An exposed patch of strands and loops poses a mixed chemical problem: a binder has to cover nonpolar side chains while accommodating the charges and backbone groups between them. This site on bacterial 7,8-dihydroneopterin aldolase, an enzyme of folate biosynthesis, presented leucines among arginines and aspartates.

Target sequence: MRDQPLDEIQIRDLLLRCVIGINDWERDIKQDVLINVTLYADLSAACASDHITDTIDYFTLCERISAHVEGSEHLLVEAMAEHLAGLCLEDPRVVRCRVSVEKPGALRFAQSVGVAIHRSRD

The starting design was a helical minibinder of 65 residues: SDEFIARIGDEKLRSLLKLRRRVEKAEARGEDDPEAWDEVQRRFASMSEEDKAEYLRLANAVKHQ

Backbone model:
């Protein structure tokens, strides 16, 4: 068991558009999705060395998240979130992640609806 | 609607919602407007948390008019 909290890398409020949802009217239109990601990792090597190879390539991760979402037609935000978590965990230095996918304006009287999932390497 | 957006008092939010509407109208014509969408993303990312929340609230109100 680890004795100290992990460091965090955050991709915050990534606004994308894609086809998402189970209703027939949703299958032919793009909707906004709001993505939030936290990667949990030990960043001490990068903090000490100032070398890019000692950190997680979150720029490329953000591009891959964007490409997947914008090209996807998931029925469920849960399925989208699961796929994004898989992307987050590809770098073995990522111990855990939190992935949040929201649909702004999907419900008449709610600001958004969505899910947040947590996934660990083991 | 266009009329609802025109009545929004905050110029920054009104301008952003108009730009987003242009993207939607292009999509309805079977077209893409990637430069307009890129600009929506850039503006949204630069907004305060308060402004982001208000944008999402207003976008919801427009959608359900």
């Amino acid at each position: 068991m680890r004795d100290q909290p992990l460091d965090e890398i955050q991709i915050r409020d990534l606004l994308l558009r894609c086809v998402i949802g189970i209703n027939d009217w949703e299958r032919d239109i793009k909707q906004d999705v709001l993505i939030n990601v936290t990667l949990y990792a030990d960043l001490s090597a990068a903090c000490a060395s100032d070398h890019i190879t000692d950190t997680i390539d979150y720029f490329t991760l953000c591009e891959r998240i964007s490409a997947h979402v914008e090209g996807s037609e998931h029925l469920l935000v849960e399925a989208m979130a699961e796929h994004l978590a898989g992307l987050c965990l590809e770098d073995p230095r990522v111990v855990r992640c939190r992935v949040s996918v929201e649909k702004p304006g999907a419900l008449r009287f709610a600001q958004s609806v969505g899910v947040a999932i947590h996934r660990s390497r083991d | 609607s266009d009329e609802f957006i025109a009545r929004i008092g905050d110029e920054k939010l009104r301008s952003l919602l108009k730009l987003r509407r242009r993207v939607e109208k292009a999509e309805a014509r079977g077209e893409d407007d990637p430069e307009a969408w890129d600009e929506v993303q850039r503006r949204f990312a630069s907004m305060s948390e308060e402004d982001k929340a208000e944008y999402l609230r207003l976008a919801n109100a427009v959608k359900h008019q």

All structures and outcomes here came from a prediction model, and real binding may differ. Each mutant was made from the best design so far, called the reference, and compared with it. Changes were always in the binder.

## Mutant 1: W37K + K63Y

W37K + K63Y ranked about level with the starting design, which remained the reference. In helix 3, the binder's W37 had covered target L15, L16 and R17, whereas lysine only grazed target E70. In helix 4, K63 had hydrogen-bonded to the backbone of target G105, while tyrosine brushed target W25 and I29. The binder also shifted, bringing its E27 against target R17 and its L56 against target L15, which may have offset the losses.

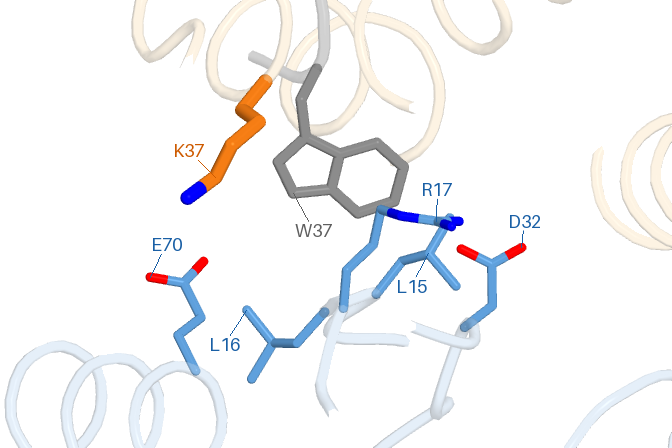
W37K is shown near target L15, L16, R17, D32 and E70, with the old side chain gray, the new one orange and target residues blue. These views use one predicted model apiece and draw its polar contacts as dashes; the text follows the consensus of the predictions, so the two can differ.

## Mutant 2: H64R

H64R left computed binding essentially unchanged and was not kept. Near the end of helix 4, histidine had made only glancing contact with target G105, L107 and R108. Arginine hydrogen-bonded to the G105 backbone and lay against R108. Bringing two positive side chains together may have cancelled the benefit.

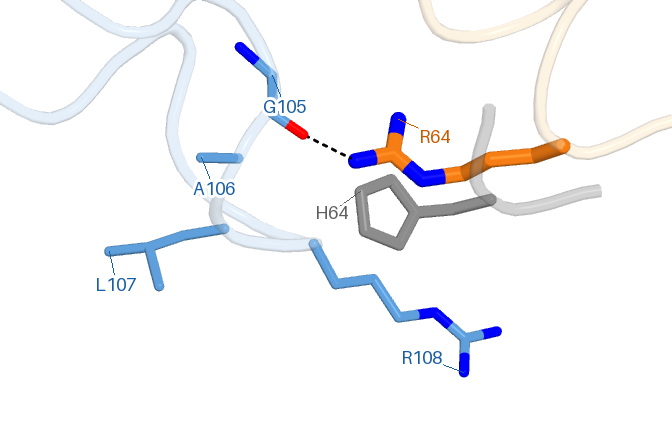
H64R is shown beside target G105, A106, L107 and R108.

## Mutant 3: E27Y + K52I

E27Y + K52I was predicted to bind worse. Two salt bridges disappeared, from binder E27 in helix 2 to target R17 and from binder K52 in helix 4 to target D13. Tyrosine instead met target I29 and K30 and hydrogen-bonded to the backbone of target D28, while isoleucine still rested on D13. The lost charge pairs probably outweighed the new contacts, though neither change was tested alone.

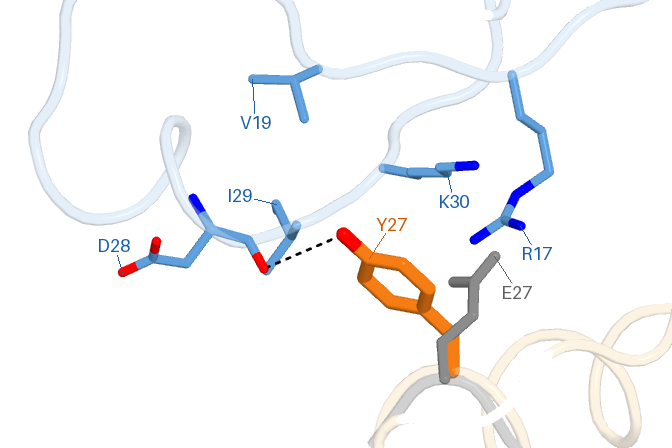
E27Y is shown with target R17, D28, I29 and K30.

## Mutant 4: N60L

With N60L, computed binding went down. Both side chains sat against target G105 from helix 4, so the contacts offered no clear explanation. One possibility was that a bulky, purely nonpolar group suited this loop's exposed backbone poorly.

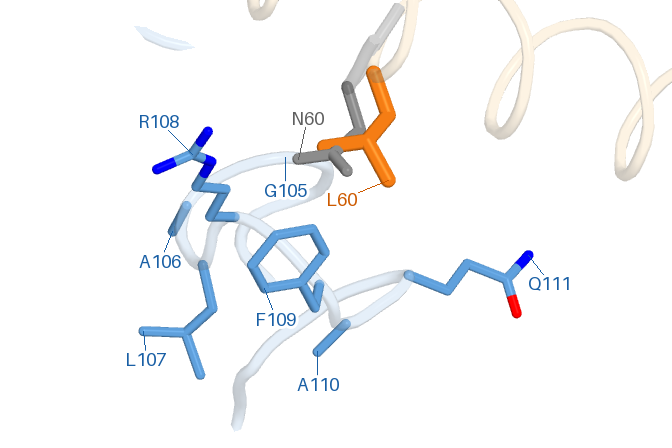
N60L is shown beside the target loop from G105 to Q111.

## Mutant 5: W37F

The predicted effect of W37F was neutral, and tryptophan stayed. Phenylalanine covered the same stretch of target strand, L15, L16 and R17, suggesting that a single ring could do the job. Elsewhere, the binder's D32 gained a salt bridge to target K30.

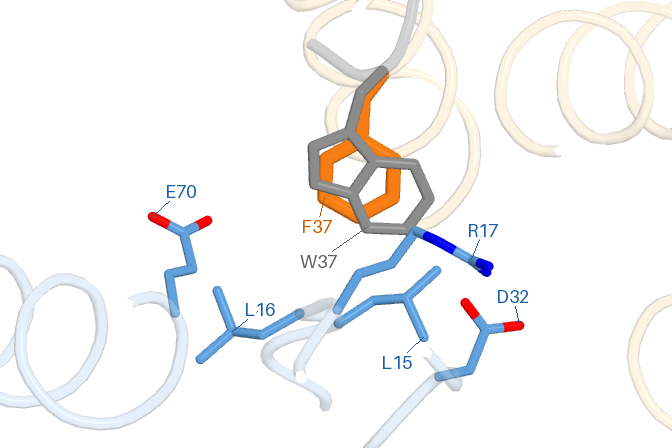
W37F is shown with target L15, L16, R17, D32 and E70.

## Mutant 6: R57K + N60Q

R57K + N60Q ranked about the same as the reference and was set aside. Neither residue at binder position 57, in helix 4, held a steady contact with the target. The longer amide of Q60 stayed against target G105 and reached the backbone of target L107, R108 and A110. Those hydrogen bonds may merely have replaced bonds to water.

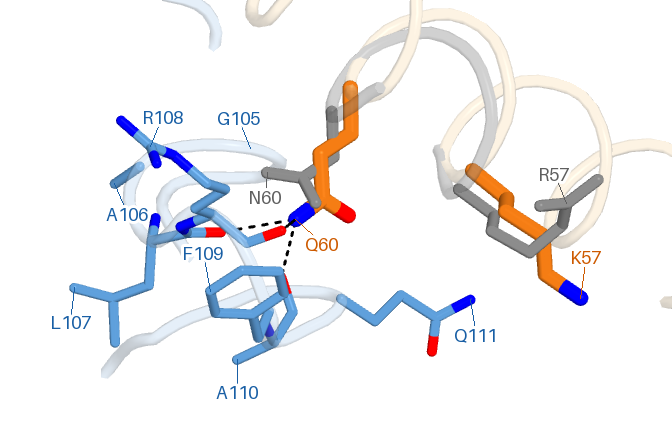
R57K and N60Q are shown with target residues G105 through Q111.

## Mutant 7: E49H

E49H made no appreciable difference to predicted binding and was dropped. In helix 4, glutamate had formed a salt bridge with target R12 while lying near the negative charge of target D13. Histidine had no lasting contact, so losing an attraction and a repulsion together may have balanced out.

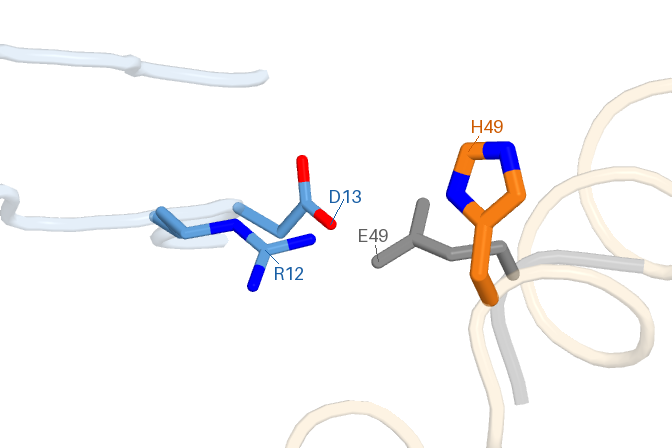
E49H is shown near target R12 and D13.

## Mutant 8: A53D + N60A

A53D + N60A was predicted to bind better and became the reference. In helix 4, A53 had scarcely reached target Q111, whereas D53 made a hydrogen bond with it involving the backbone. At binder position 60, alanine retained only light contact with target G105. The gain could have come from the new bond, from extra room beside the target loop, or from both.

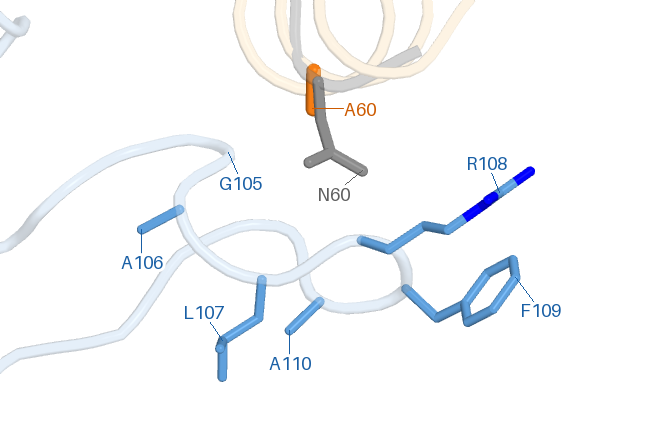
N60A is shown beside target residues G105 through A110.

## Mutant 9: R57Q

Computed binding held steady with R57Q, which was not carried forward. Arginine and glutamine both only skimmed target Q111, so the positive charge at this edge of the interface appeared to matter little.

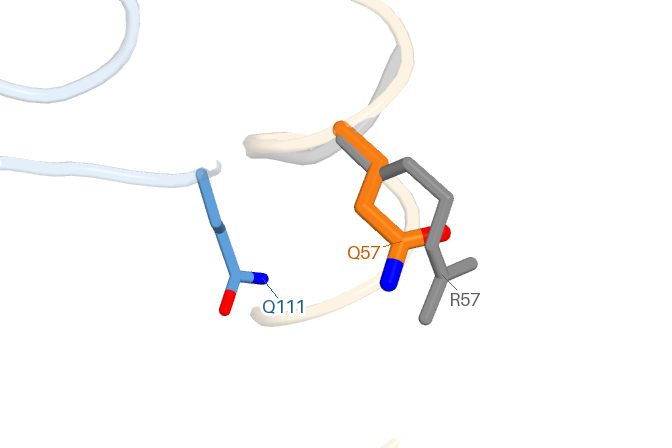
R57Q is shown near target Q111.

## Mutant 10: D32W

D32W ranked alongside the reference and did not replace it. This binder loop position had only marginal contact with target K30, before and after. The large ring apparently found no surface to bury itself against.

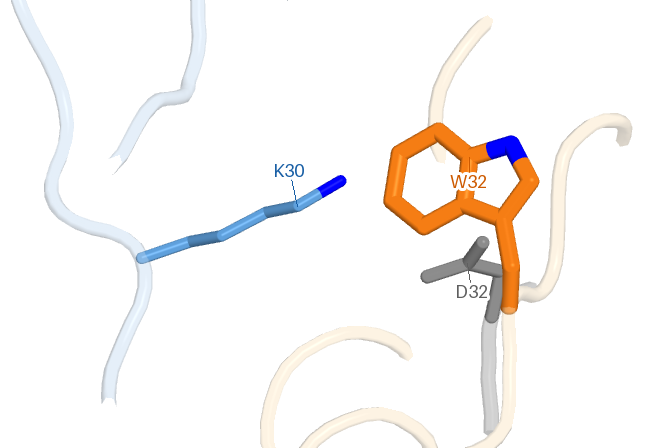
The binder's D32W is shown near target K30.

## Mutant 11: R20H

With R20H, computed binding went up, and the change joined A53D + N60A in the reference. In helix 2, arginine had formed a salt bridge with target D32 but sat close to the positive target R17. Histidine, which is mostly uncharged at neutral pH, hydrogen-bonded to both and nestled against that aspartate. Relieving the repulsion while keeping polar contacts was the likely advantage, even though binder F44 lost contact with target D13.

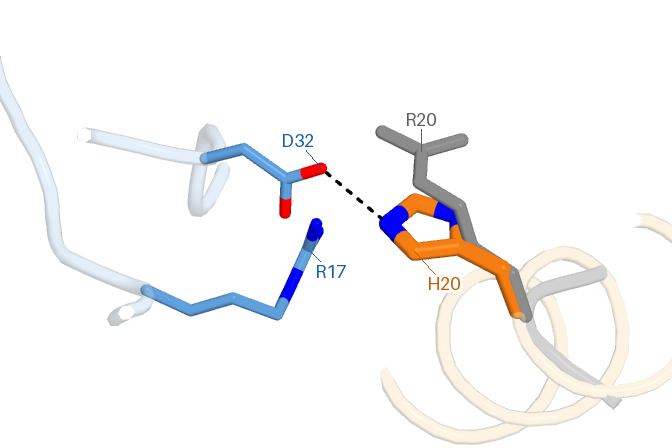
R20H is shown with target R17 and D32.

## Mutant 12: V23G

V23G ranked far lower than the reference. The helix 2 valine had only brushed target R17, and glycine made no stable contact. The losses spread further: binder W37 left target L15 and L16, and binder D53 lost its bond to target Q111. Glycine favors helices poorly and has no side chain to fill space, so it may have loosened the framework that positioned those residues.

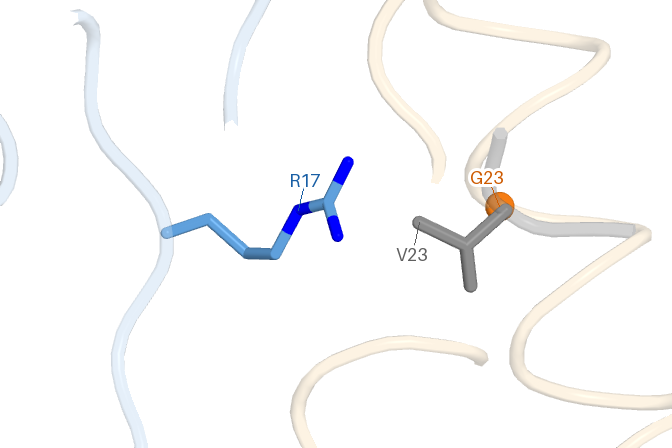
V23G is shown near target R17.

## Mutant 13: A60N + K63T

For A60N + K63T, the predicted effect was negative. The restored asparagine now hydrogen-bonded to target D32 and leaned on target P104, while threonine gave up the lysine's contact with target G105. Binder H64 also lost its hold on target G105 and L107, and binder L56 left target Q111. Helix 4 seemed less well seated on the loop, but either change could have been responsible.

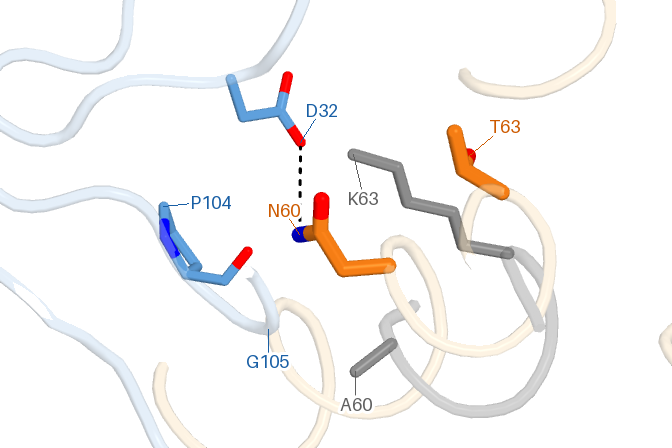
A60N and K63T are shown with target D32, P104 and G105, with the old binder overlaid on the new pose.

## Mutant 14: E24N + E49R

E24N + E49R ranked lower. In helix 2, N24 turned a faint contact with target R17 into a hydrogen bond, and the charge reversal at binder position 49 moved its salt bridge from target R12 to D13. However, binder H20, L56 and H64 lost their close fit against target D32, Q111 and L107, respectively. These indirect losses may have outweighed two reasonable local pairings.

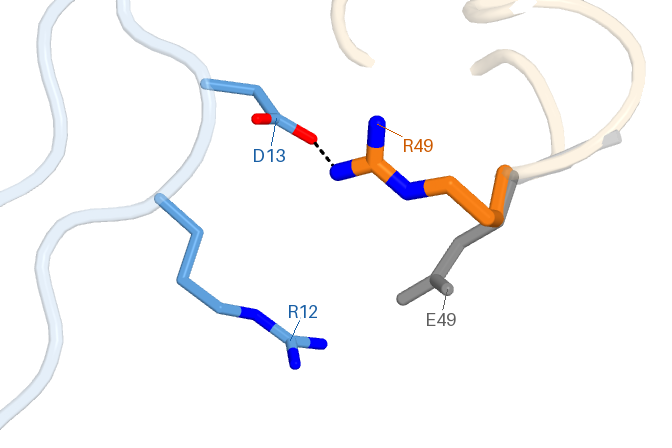
E49R is shown with target R12 and D13.

## Mutant 15: S46A

S46A was predicted to bind about as well as the reference and was not adopted. Neither serine nor alanine at this helix 3 position engaged the target consistently, which fitted the outcome.

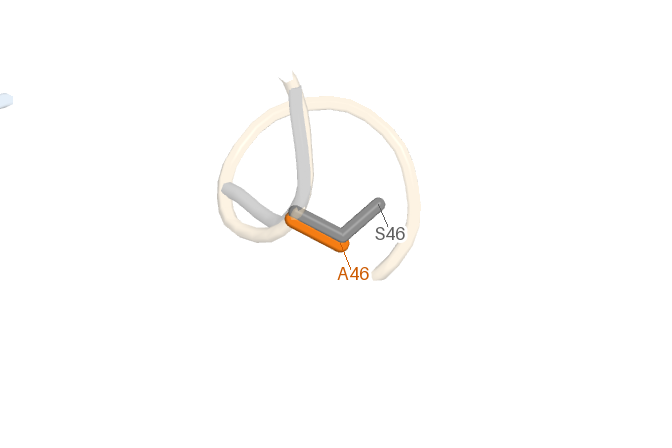
S46A is shown with no target residue near enough to be drawn.

## Mutant 16: E27D + W37E

With E27D + W37E, computed binding went down sharply. The shorter D27 kept the salt bridge to target R17 but no longer lay against target K30. E37 lost all the ring's contacts with target L15, L16 and R17. Uncovering that strand plausibly contributed, although W37K + K63Y had tolerated it in a shifted pose. A negative charge might have been less welcome than lysine near target E70, but the two changes were not separated.

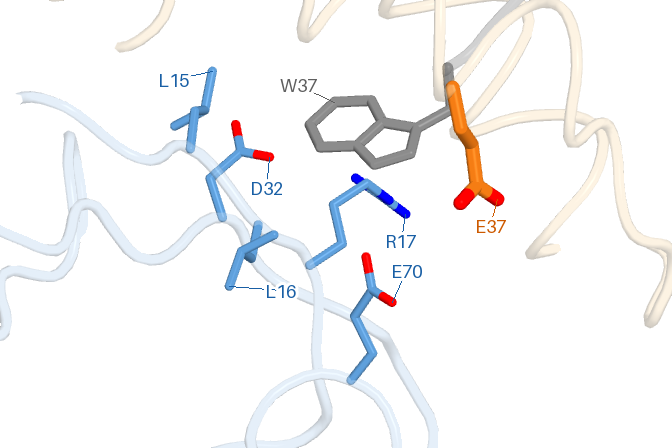
W37E is shown with target L15, L16, R17, D32 and E70.

## Mutant 17: E11P

E11P had no clear predicted effect, and the reference stood. Neither residue made a persistent contact with the target. Proline often disrupts helices, but a position near the start of helix 2 may have made it tolerable.

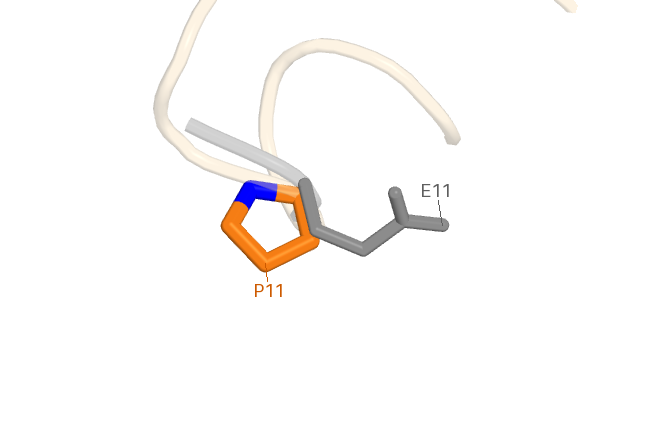
E11P is shown without target residues, as none lay close enough.

## The resulting design

The best design was mutant 11, which carried R20H + A53D + N60A. It ranked far higher than the start, and its interface was predicted with confidence.

Final sequence: SDEFIARIGDEKLRSLLKLHRRVEKAEARGEDDPEAWDEVQRRFASMSEEDKDEYLRLAAAVKHQ

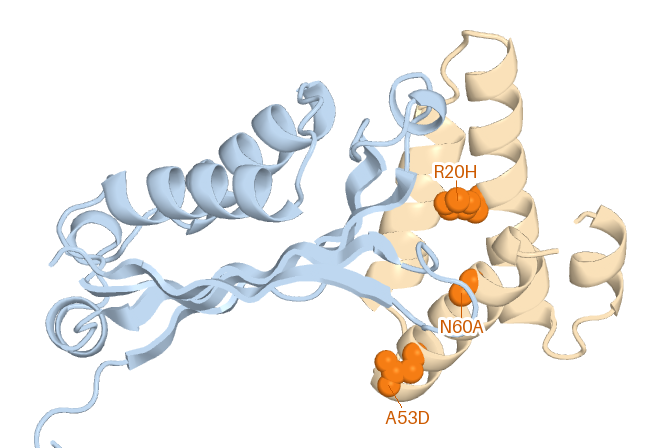
The whole final complex is shown with the target pale blue, the binder pale orange, and the side chains of R20H, A53D and N60A as orange spheres.

## What this target wanted from a binder

Over the target's strands, the predictions favored aromatic cover, with binder W37 on target L15, L16 and R17 and binder F44 on target L15 and L34. Phenylalanine served about equally well at position 37. Binder Q41 added a hydrogen bond to the target's L15 backbone, although neither Q41 nor F44 was varied.

Where target R17 and D32 placed opposite charges side by side, the predictions favored histidine over arginine at binder position 20, the only gain traced to a single change. Other charges had complementary partners: binder E27 with target R17, binder K52 with target D13, and the more dispensable binder E49 with target R12.

Along the target's P104 to Q111 segment, the favored helix 4 combined aspartate at 53 with a small alanine at 60. Binder L56 rested on target P104 and Q111, while binder K63 and H64 met the loop around target G105.

The predictions argued against glycine at binder position 23, leucine at 60, removing the E27 and K52 salt bridges together, and combining an acid at 37 with a shorter one at 27. They also disfavored the paired changes that drew L56 and H64 out of their contacts. Extra hydrogen bonds alone did not reliably raise computed binding, so each had to be weighed against the contacts lost elsewhere.